# Reshaping a minibinder for a Vibrionaceae copper-binding protein

The target was a copper-binding protein from Vibrionaceae, or possibly one domain of it. Its site combined loops and short helical stretches, with nonpolar side chains and exposed backbone flanked by charged residues.

Target sequence: MKVFTLLALTLALSSTTAFAAGDHAGMNHDSMDMKNMADMDHSKMNHGKMEHGAMMSAVGMPAPAEQATQTIQVSLSDDMKLKFEPSLNLKQGDIVRFVIINNGQIPHEFSIGSIDEQKKHRDMMRSMPNMEHSDGSTISLKSGEKGEITWHFMGQPFVEVACNIPGHAEAGMKMNFVLAAK

The starting binder, 93 residues in three helices: EEEDEDDTAEVMREFFRMLRELLKQLKEGKIEKKDYLELVKMAKKAIERRMAPLKRTIASADSPAARVSARRRYEAYPGLMTHLEWLMAKAQQ

Backbone model:
Amino acid sequence: MKVFTLLALTLALSSTTAFAAGDHAGMNHDSMDMKNMADMDHSKMNHGKMEHGAMMSAVGMPAPAEQATQTIQVSLSDDMKLKFEPSLNLKQGDIVRFVIINNGQIPHEFSIGSIDEQKKHRDMMRSMPNMEHSDGSTISLKSGEKGEITWHFMGQPFVEVACNIPGHAEAGMKMNFVLAAK
Amino acid sequence: EEEDEDDTAEVMREFFRMLRELLKQLKEGKIEKKDYLELVKMAKKAIERRMAPLKRTIASADSPAARVSARRRYEAYPGLMTHLEWLMAKAQQ
């Protein structure tokens, strides 16, 4: 057991073939980015008639499950892939009920956002290592857990769905897609 | 250049596969916590060794294309480094 594991690590440390394929970027820990989580829209200040930038996400907002016209199953797995049944073929205005299951042995997340929102989300996750995070756009699932998100797609057409646990999206646990016109 | 990013994701998947196996062995009592922590530290050092030449290329390469490519590859690793730190911290609980 230990011999096999040590050999795998030794090979990774001494492998010259990693020079060609394995050079990669990284960064130091920055200060915690608590403000991104605590950033509240001014519309929640109860100003009533003021339209200042009310929103939820650049790619839509949560919706009640009863309003969904489609249900899509999402499988999360330890091979760092998202599987959708049926495949994503979505358009502006669609209200979709995502039924998510973590079929893996480690925790995963399913999150909906714009590309920029998901990048910010991943940055936040790196700053807050013990924060479990669930809201209308994001759900965290331990091994074997099941959950749901219902989402009304509107706004920007470029959507990213991802697991934003540190390292998972970079390992391939994300998918970008374009909403078709309504 | 996009193929280089695909190779990066495969390297990262291999690291996560190894870490998942280590965690399984720890949970099953096949390795001790002390040995698990040492192996995670070795993985962290291996990742740092992959990052160091990229950092030098970002800082000093004459070619803008080389610097952009190195930065893209470099920026894939911070999430994995954070994840290793999470695993180390959790195992010390």

The binder's first helix laid Ala9, Met12, Arg13 and Phe16 on a patch around target Met80 and Ala171, and its third helix met target Arg126, Pro129 and Pro166. All structures and effects on binding here were computed, not measured, and reflect a prediction model's assessment of the interface. Every mutation was in the binder, and each trial started from the best design so far.

## Trial 1

Phenylalanine in place of both Ala9 and Met18, with tyrosine in place of Trp86, was predicted to weaken binding greatly. The original residues had touched target Ala171, Leu9 and the Pro129/Pro166 pair, respectively, and the variant could not be placed reliably. A smaller ring against the prolines may have contributed, but no mutation was isolated.

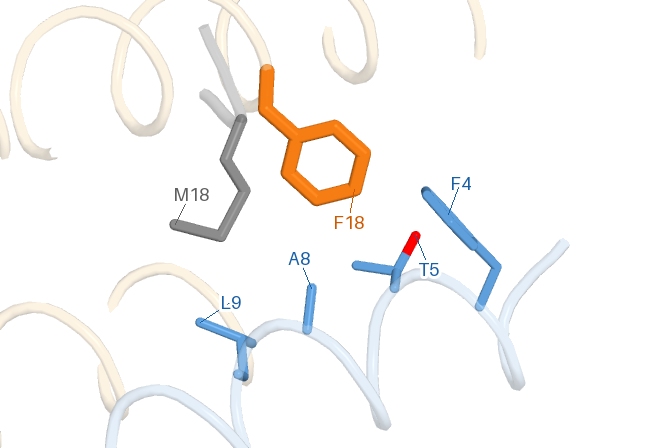
Phenylalanine (orange) in place of Met18 (gray), overlaid on the earlier pose near target Phe4, Thr5, Ala8 and Leu9 (blue). Here and below, any dashes link polar atoms that lie close in one sampled model; the discussion ignores those that don't recur across predictions.

## Trial 2

Valine in place of Leu39, tyrosine in place of Leu54 and glutamate in place of Arg71 sharply weakened predicted binding, leaving no dependable pose. Only Leu39, on the second helix, had made steady contact, with target Leu9. Valine may have been too short, though the other mutations could have disturbed the bundle itself.

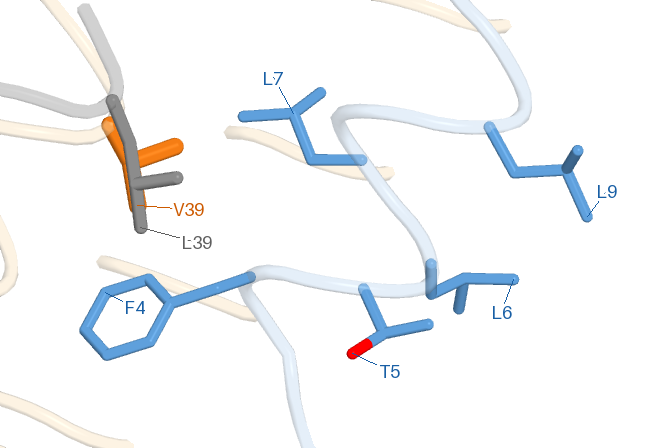
Valine in place of Leu39, near target Leu6, Leu7 and Leu9.

## Trial 3

Methionine in place of Trp86, on its own, was predicted to weaken binding. This third-helix tryptophan had rested against target Pro129 and Pro166, and without it the binder's position became uncertain. Prolines stack well on broad aromatic faces, which a flexible methionine probably could not imitate.

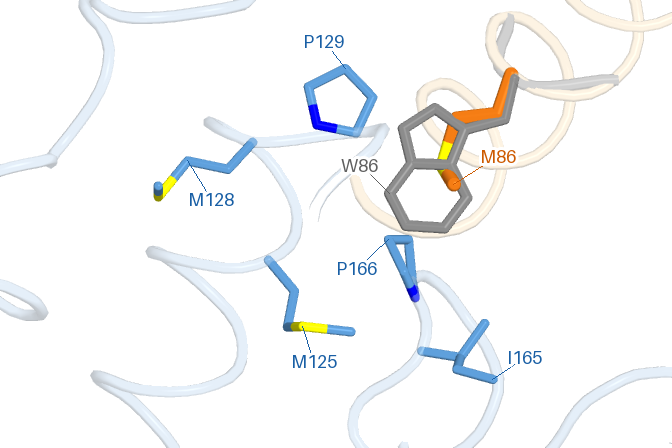
Methionine in place of Trp86, overlaid on the earlier pose near target Pro129 and Pro166.

## Trial 4

Leucine in place of Met12 and isoleucine in place of Thr82 were predicted to strengthen binding, and both were kept. The binder adopted a different pose. Leu12 retained target Glu170 and Ala171 but left Gly167, while Ile82 retained target Arg126 but left Pro166. These losses did not explain the gain; perhaps branched nonpolar side chains fitted better against the aliphatic stems of glutamate and arginine.

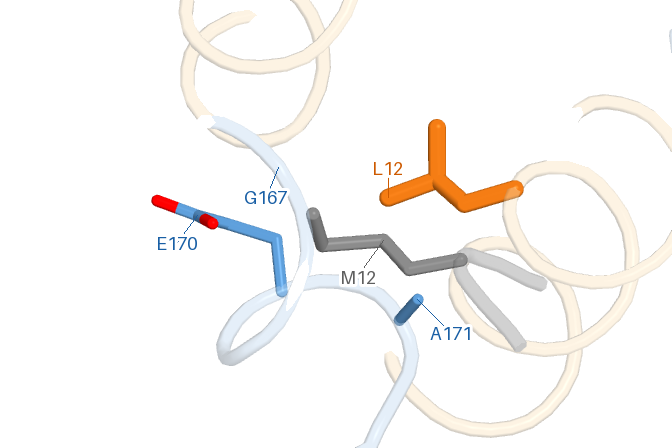
Leucine in place of Met12, near target Gly167, Glu170 and Ala171.

## Trial 5

Phenylalanine in place of Met18, glutamine in place of Ala46 and glutamate in place of Arg73 left predicted binding about the same, and none was adopted. In a shifted pose, Phe18 reached target Leu7, whereas Met18 had by now lacked a steady partner. Position 46 stayed out of contact, and position 73 lost a glancing touch with target Ala18. The new hydrophobic contact brought no net benefit in this combination.

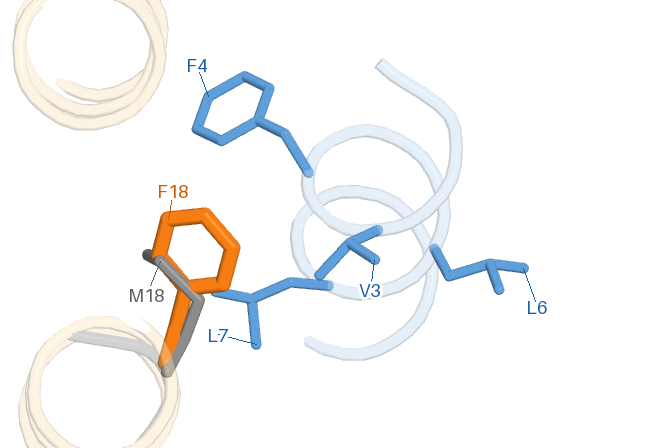
Phenylalanine in place of Met18, near target Phe4, Leu6 and Leu7.

## Trial 6

With alanine in place of Leu12, glutamine in place of Arg13 and glycine in place of Ala43, predicted binding weakened severely. No convincing complex emerged. Leu12 had covered target Glu170 and Ala171, while Arg13 had lain against target Met80 and hydrogen-bonded to the Ala171 backbone. Shortening both plausibly stripped this patch, and glycine may also have loosened the second helix.

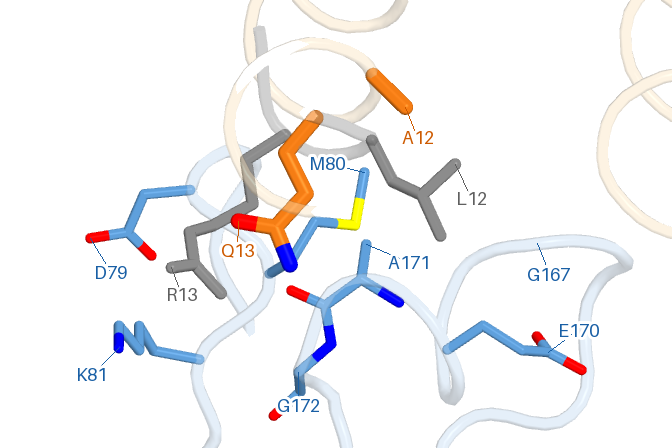
Glutamine in place of Arg13 and alanine in place of Leu12, overlaid on the earlier pose near target Met80, Glu170 and Ala171.

## Trial 7

Arginine in place of Ala9, tyrosine in place of Arg50 and glutamate in place of Ala65 were predicted to weaken binding markedly. Ala9 had sat on target Ala171, whereas Arg50 had only brushed the target around Leu13, and Ala65 around Gly22 and Asp23. With no trustworthy pose for the variant, these modest contacts did not explain so large a loss.

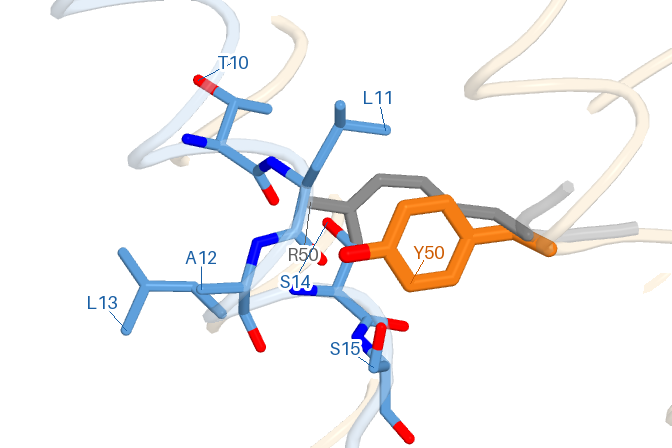
Tyrosine in place of Arg50, overlaid on the earlier pose near target Ala12, Leu13 and Ser14.

## Trial 8

Arginine in place of Ala9, now with leucine in place of Gly79, made no appreciable difference to predicted binding, and neither was kept. In a different pose, Arg9 still touched target Ala171, suggesting that arginine alone had not caused the previous loss. Leu79 pressed against target Arg126, Pro166 and Gly167, which glycine had grazed, and also reached Glu170. Covering more surface was not enough.

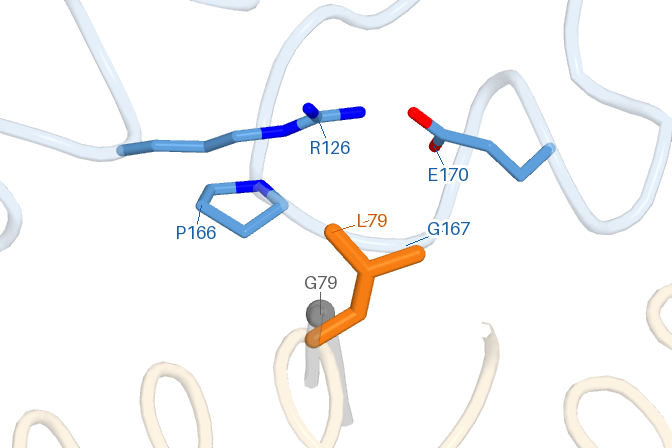
Leucine in place of Gly79, with the old binder overlaid on the new pose, near target Arg126, Pro166, Gly167 and Glu170.

## Trial 9

Leucine in place of Glu14, glutamate in place of Arg20 and lysine in place of Arg73 gave far weaker predicted binding and no reliable placement. Glu14 and Arg73 had made little or no contact, but Arg20 had formed a salt bridge with target Asp78. Repulsion between Glu20 and that aspartate was the likeliest explanation, although it was not tested alone.

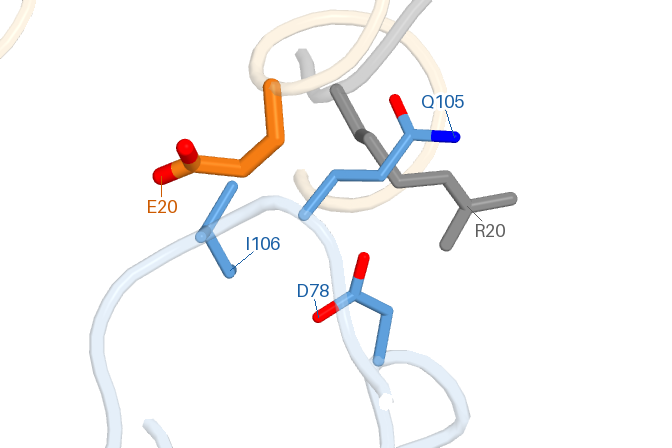
Glutamate in place of Arg20, overlaid on the earlier pose near target Asp78, Gln105 and Ile106.

## Trial 10

Tyrosine in place of Arg13, glutamine in place of Glu75 and threonine in place of Leu80 were predicted to weaken binding drastically, and the pose became uncertain. A rigid ring may have fitted poorly where Arg13 had reached target Met80 and Ala171. Glu75 had only skimmed target Arg126, and Leu80 the Pro166 loop, but threonine, a poorer helix former, could have unsettled the third helix.

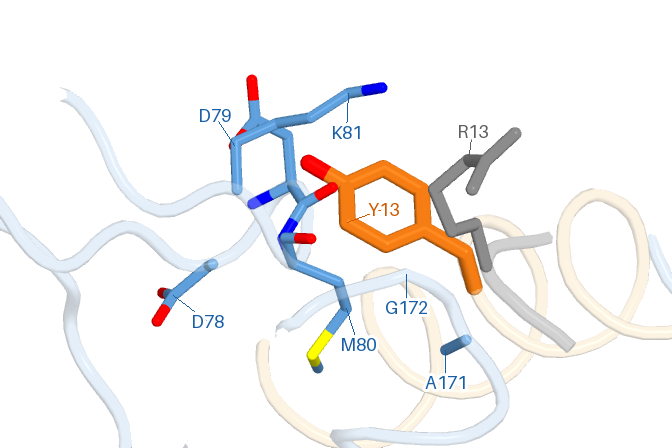
Tyrosine in place of Arg13, overlaid on the earlier pose near target Asp79, Met80 and Ala171.

## Trial 11

Leucine in place of Arg17, a single mutation, was predicted to strengthen binding and was carried forward. Arg17 had lacked a steady partner, whereas Leu17 lay against target Asp78. As the pose shifted, binder Arg13 gave up packing against target Ala171 and gained Asp79, Met18 reached target Thr10, and Arg20 reached target Gln105. Even beside an acidic loop, a compact nonpolar fit apparently mattered more than an unpaired positive charge.

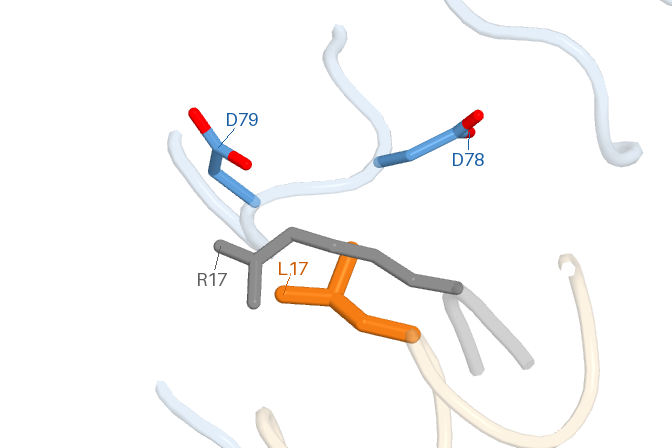
Leucine in place of Arg17, near target Asp78 and Asp79.

## Trial 12

Serine in place of both Ala76 and Gly79, with methionine in place of Trp86, weakened predicted binding substantially and left no credible pose. All three lay along the third helix, where Ala76 had touched target Glu170 and Gly79 had grazed the Pro166 loop. Losing tryptophan's proline contacts probably hurt, as in trial 3, and the polar serines may have added to the cost.

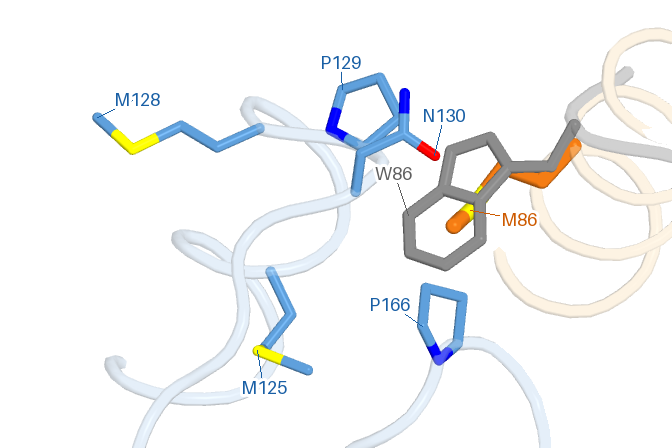
Methionine in place of Trp86, overlaid on the earlier pose near target Pro129, Asn130 and Pro166.

## Trial 13

Serine in place of Asp7, glutamine in place of Glu10 and isoleucine in place of Phe16 were predicted to weaken binding greatly. The variant found no well-defined position. Neither acidic residue had made steady contact, while Phe16 had spanned target Met80, Gly167, His168 and Ala171. Suspicion therefore fell on isoleucine, which lacks the ring's reach and flat face.

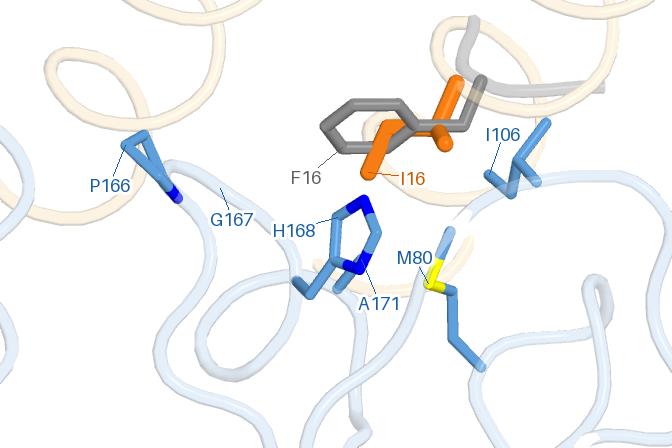
Isoleucine in place of Phe16, overlaid on the earlier pose near target Met80, Gly167, His168 and Ala171.

## Trial 14

With asparagine in place of Lys27 and methionine in place of Leu87, predicted binding was much weaker. Neither position touched the target steadily, before or after, so the effect seemed indirect. The pose shifted, separating binder Met18 from target Thr10 and binder Arg20 from target Gln105, and breaking the hydrogen bond from binder His83 to the target's Pro166 backbone.

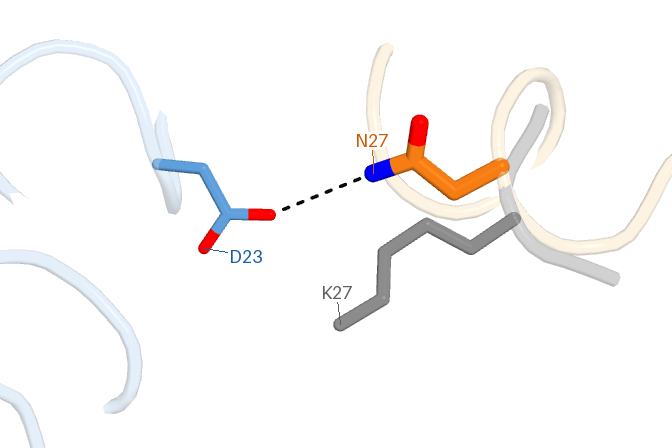
Asparagine in place of Lys27, near target Asp23.

## Trial 15

Isoleucine in place of Ala9, alanine in place of Arg20 and threonine in place of Leu23 together strengthened predicted binding, and all were retained. Ile9 stayed on target Ala171. Ala20 still touched target Asp78 but surrendered the salt bridge and the contacts with Gln105 and Ile106, while Thr23, unlike the leucine, reached Ile106.

In the shifted pose, binder Leu17 gained target Asp79, Lys24 met target Gln105, and Lys27 hydrogen-bonded to that glutamine's backbone, although Ala76 left target Glu170. Removing the long arginine may have let the first helix settle closer, but no single mutation could be credited.

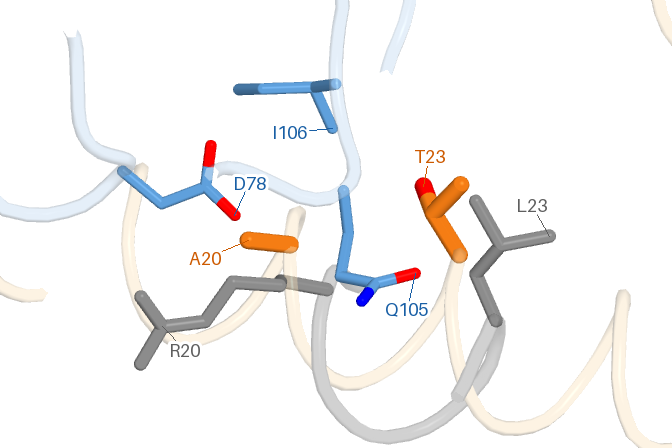
Alanine in place of Arg20 and threonine in place of Leu23, near target Asp78, Gln105 and Ile106.

## Trial 16

Alanine in place of Ser69 and lysine in place of Arg72 left predicted binding essentially unchanged and were set aside. Neither third-helix position had steady target contact in either design. The pose shifted and binder His83 lost its packing against target His168, at no evident cost.

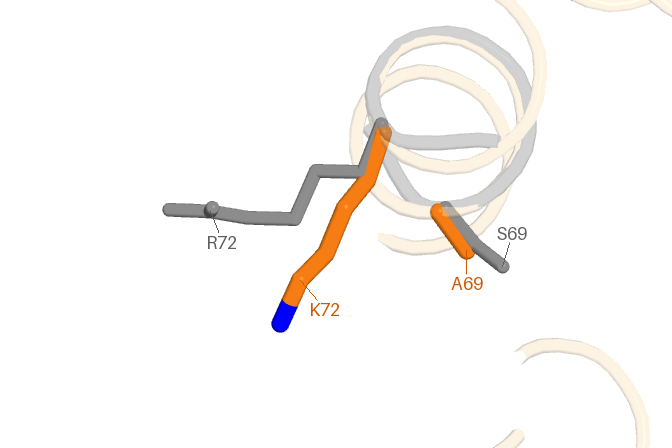
Lysine in place of Arg72 and alanine in place of Ser69, with the old binder overlaid on the new pose and no target residue close enough to draw.

## Trial 17

For serine in place of Arg71 and arginine in place of Lys90, predicted binding roughly matched the best design so far, which stayed as it was. Both positions remained off the interface. A shift let binder Lys27 form a new hydrogen bond to target Gln105, without any overall advantage.

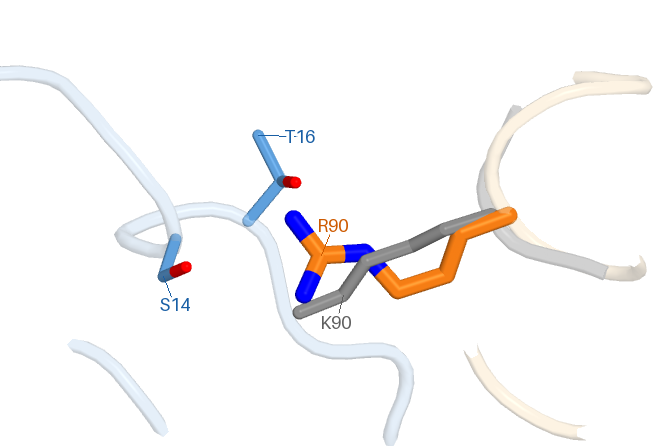
Arginine in place of Lys90, with the old binder overlaid on the new pose, near target Ser14 and Thr16.

## Trial 18

Phenylalanine in place of Met18, threonine in place of His83 and methionine in place of Leu87 were predicted to strengthen binding and were kept. As the pose shifted, position 18 exchanged target Thr10 for Leu7 and Leu11, natural partners for an aromatic ring. Thr83 preserved the hydrogen bond to the target's Pro166 backbone without histidine's packing against His168, and position 87 still made no steady contact. Phe18 and Met87 had each appeared earlier without a gain, so either Thr83 or the changed context probably mattered.

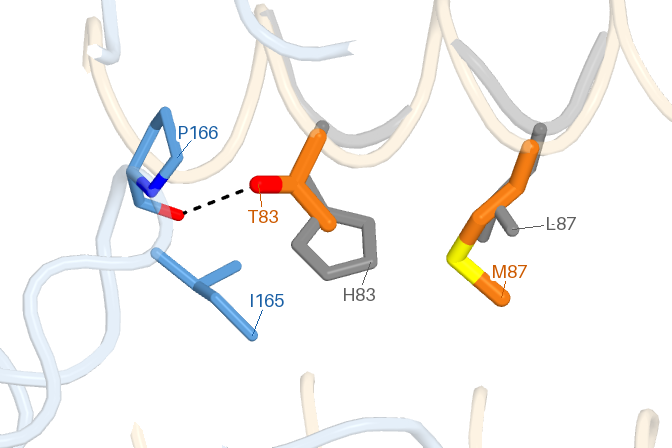
Threonine in place of His83 and methionine in place of Leu87, with the old binder overlaid on the new pose, near target Ile165 and Pro166.

## What this target wants from a binder

The best design overall came from trial 18 and also carried the mutations of trials 4, 11 and 15. It had a confidently modelled interface and was predicted to bind far more strongly than the starting design.

Final sequence: EEEDEDDTIEVLREFFLFLAELTKQLKEGKIEKKDYLELVKMAKKAIERRMAPLKRTIASADSPAARVSARRRYEAYPGLMITLEWMMAKAQQ

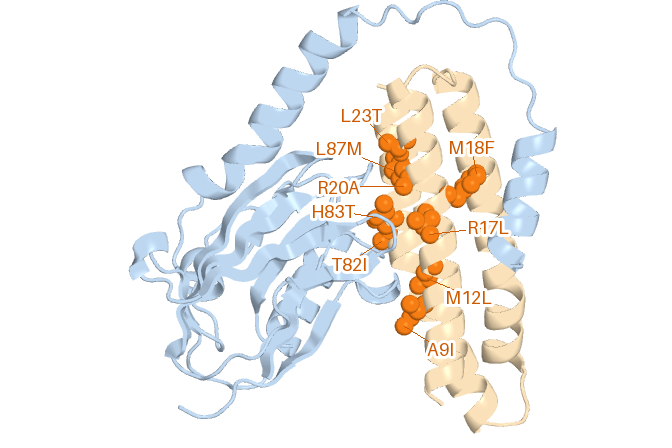
The final complex, with the target pale blue, the binder pale orange and side chains that differ from the start as orange spheres.

The predictions favored a largely nonpolar face on the binder's first helix: Ile9 and Leu12 over target Ala171, aromatic Phe16 across target Met80 and His168, and Leu17 against target Asp78 and Asp79, with Arg13 beside the latter. Further along, small Ala20 and Thr23 met target Ile106, while Lys24 and Lys27 engaged target Gln105. Binder Phe18 and Leu39 covered leucines in the target's N-terminal helix.

On the third helix, the favored arrangement had nonpolar Ile82 against target Arg126, Pro129 and Pro166, and a hydrogen-bond donor at position 83 for the Pro166 backbone. It also kept Trp86, which ended up hydrogen-bonded to target Asn130.

Only the preferences for Leu17 over arginine and Trp86 over methionine rested on single mutations. More tentatively, the predictions argued against an acidic residue at position 20, shrinking Leu12 or Leu39, or replacing Arg13, Phe16 or Lys27.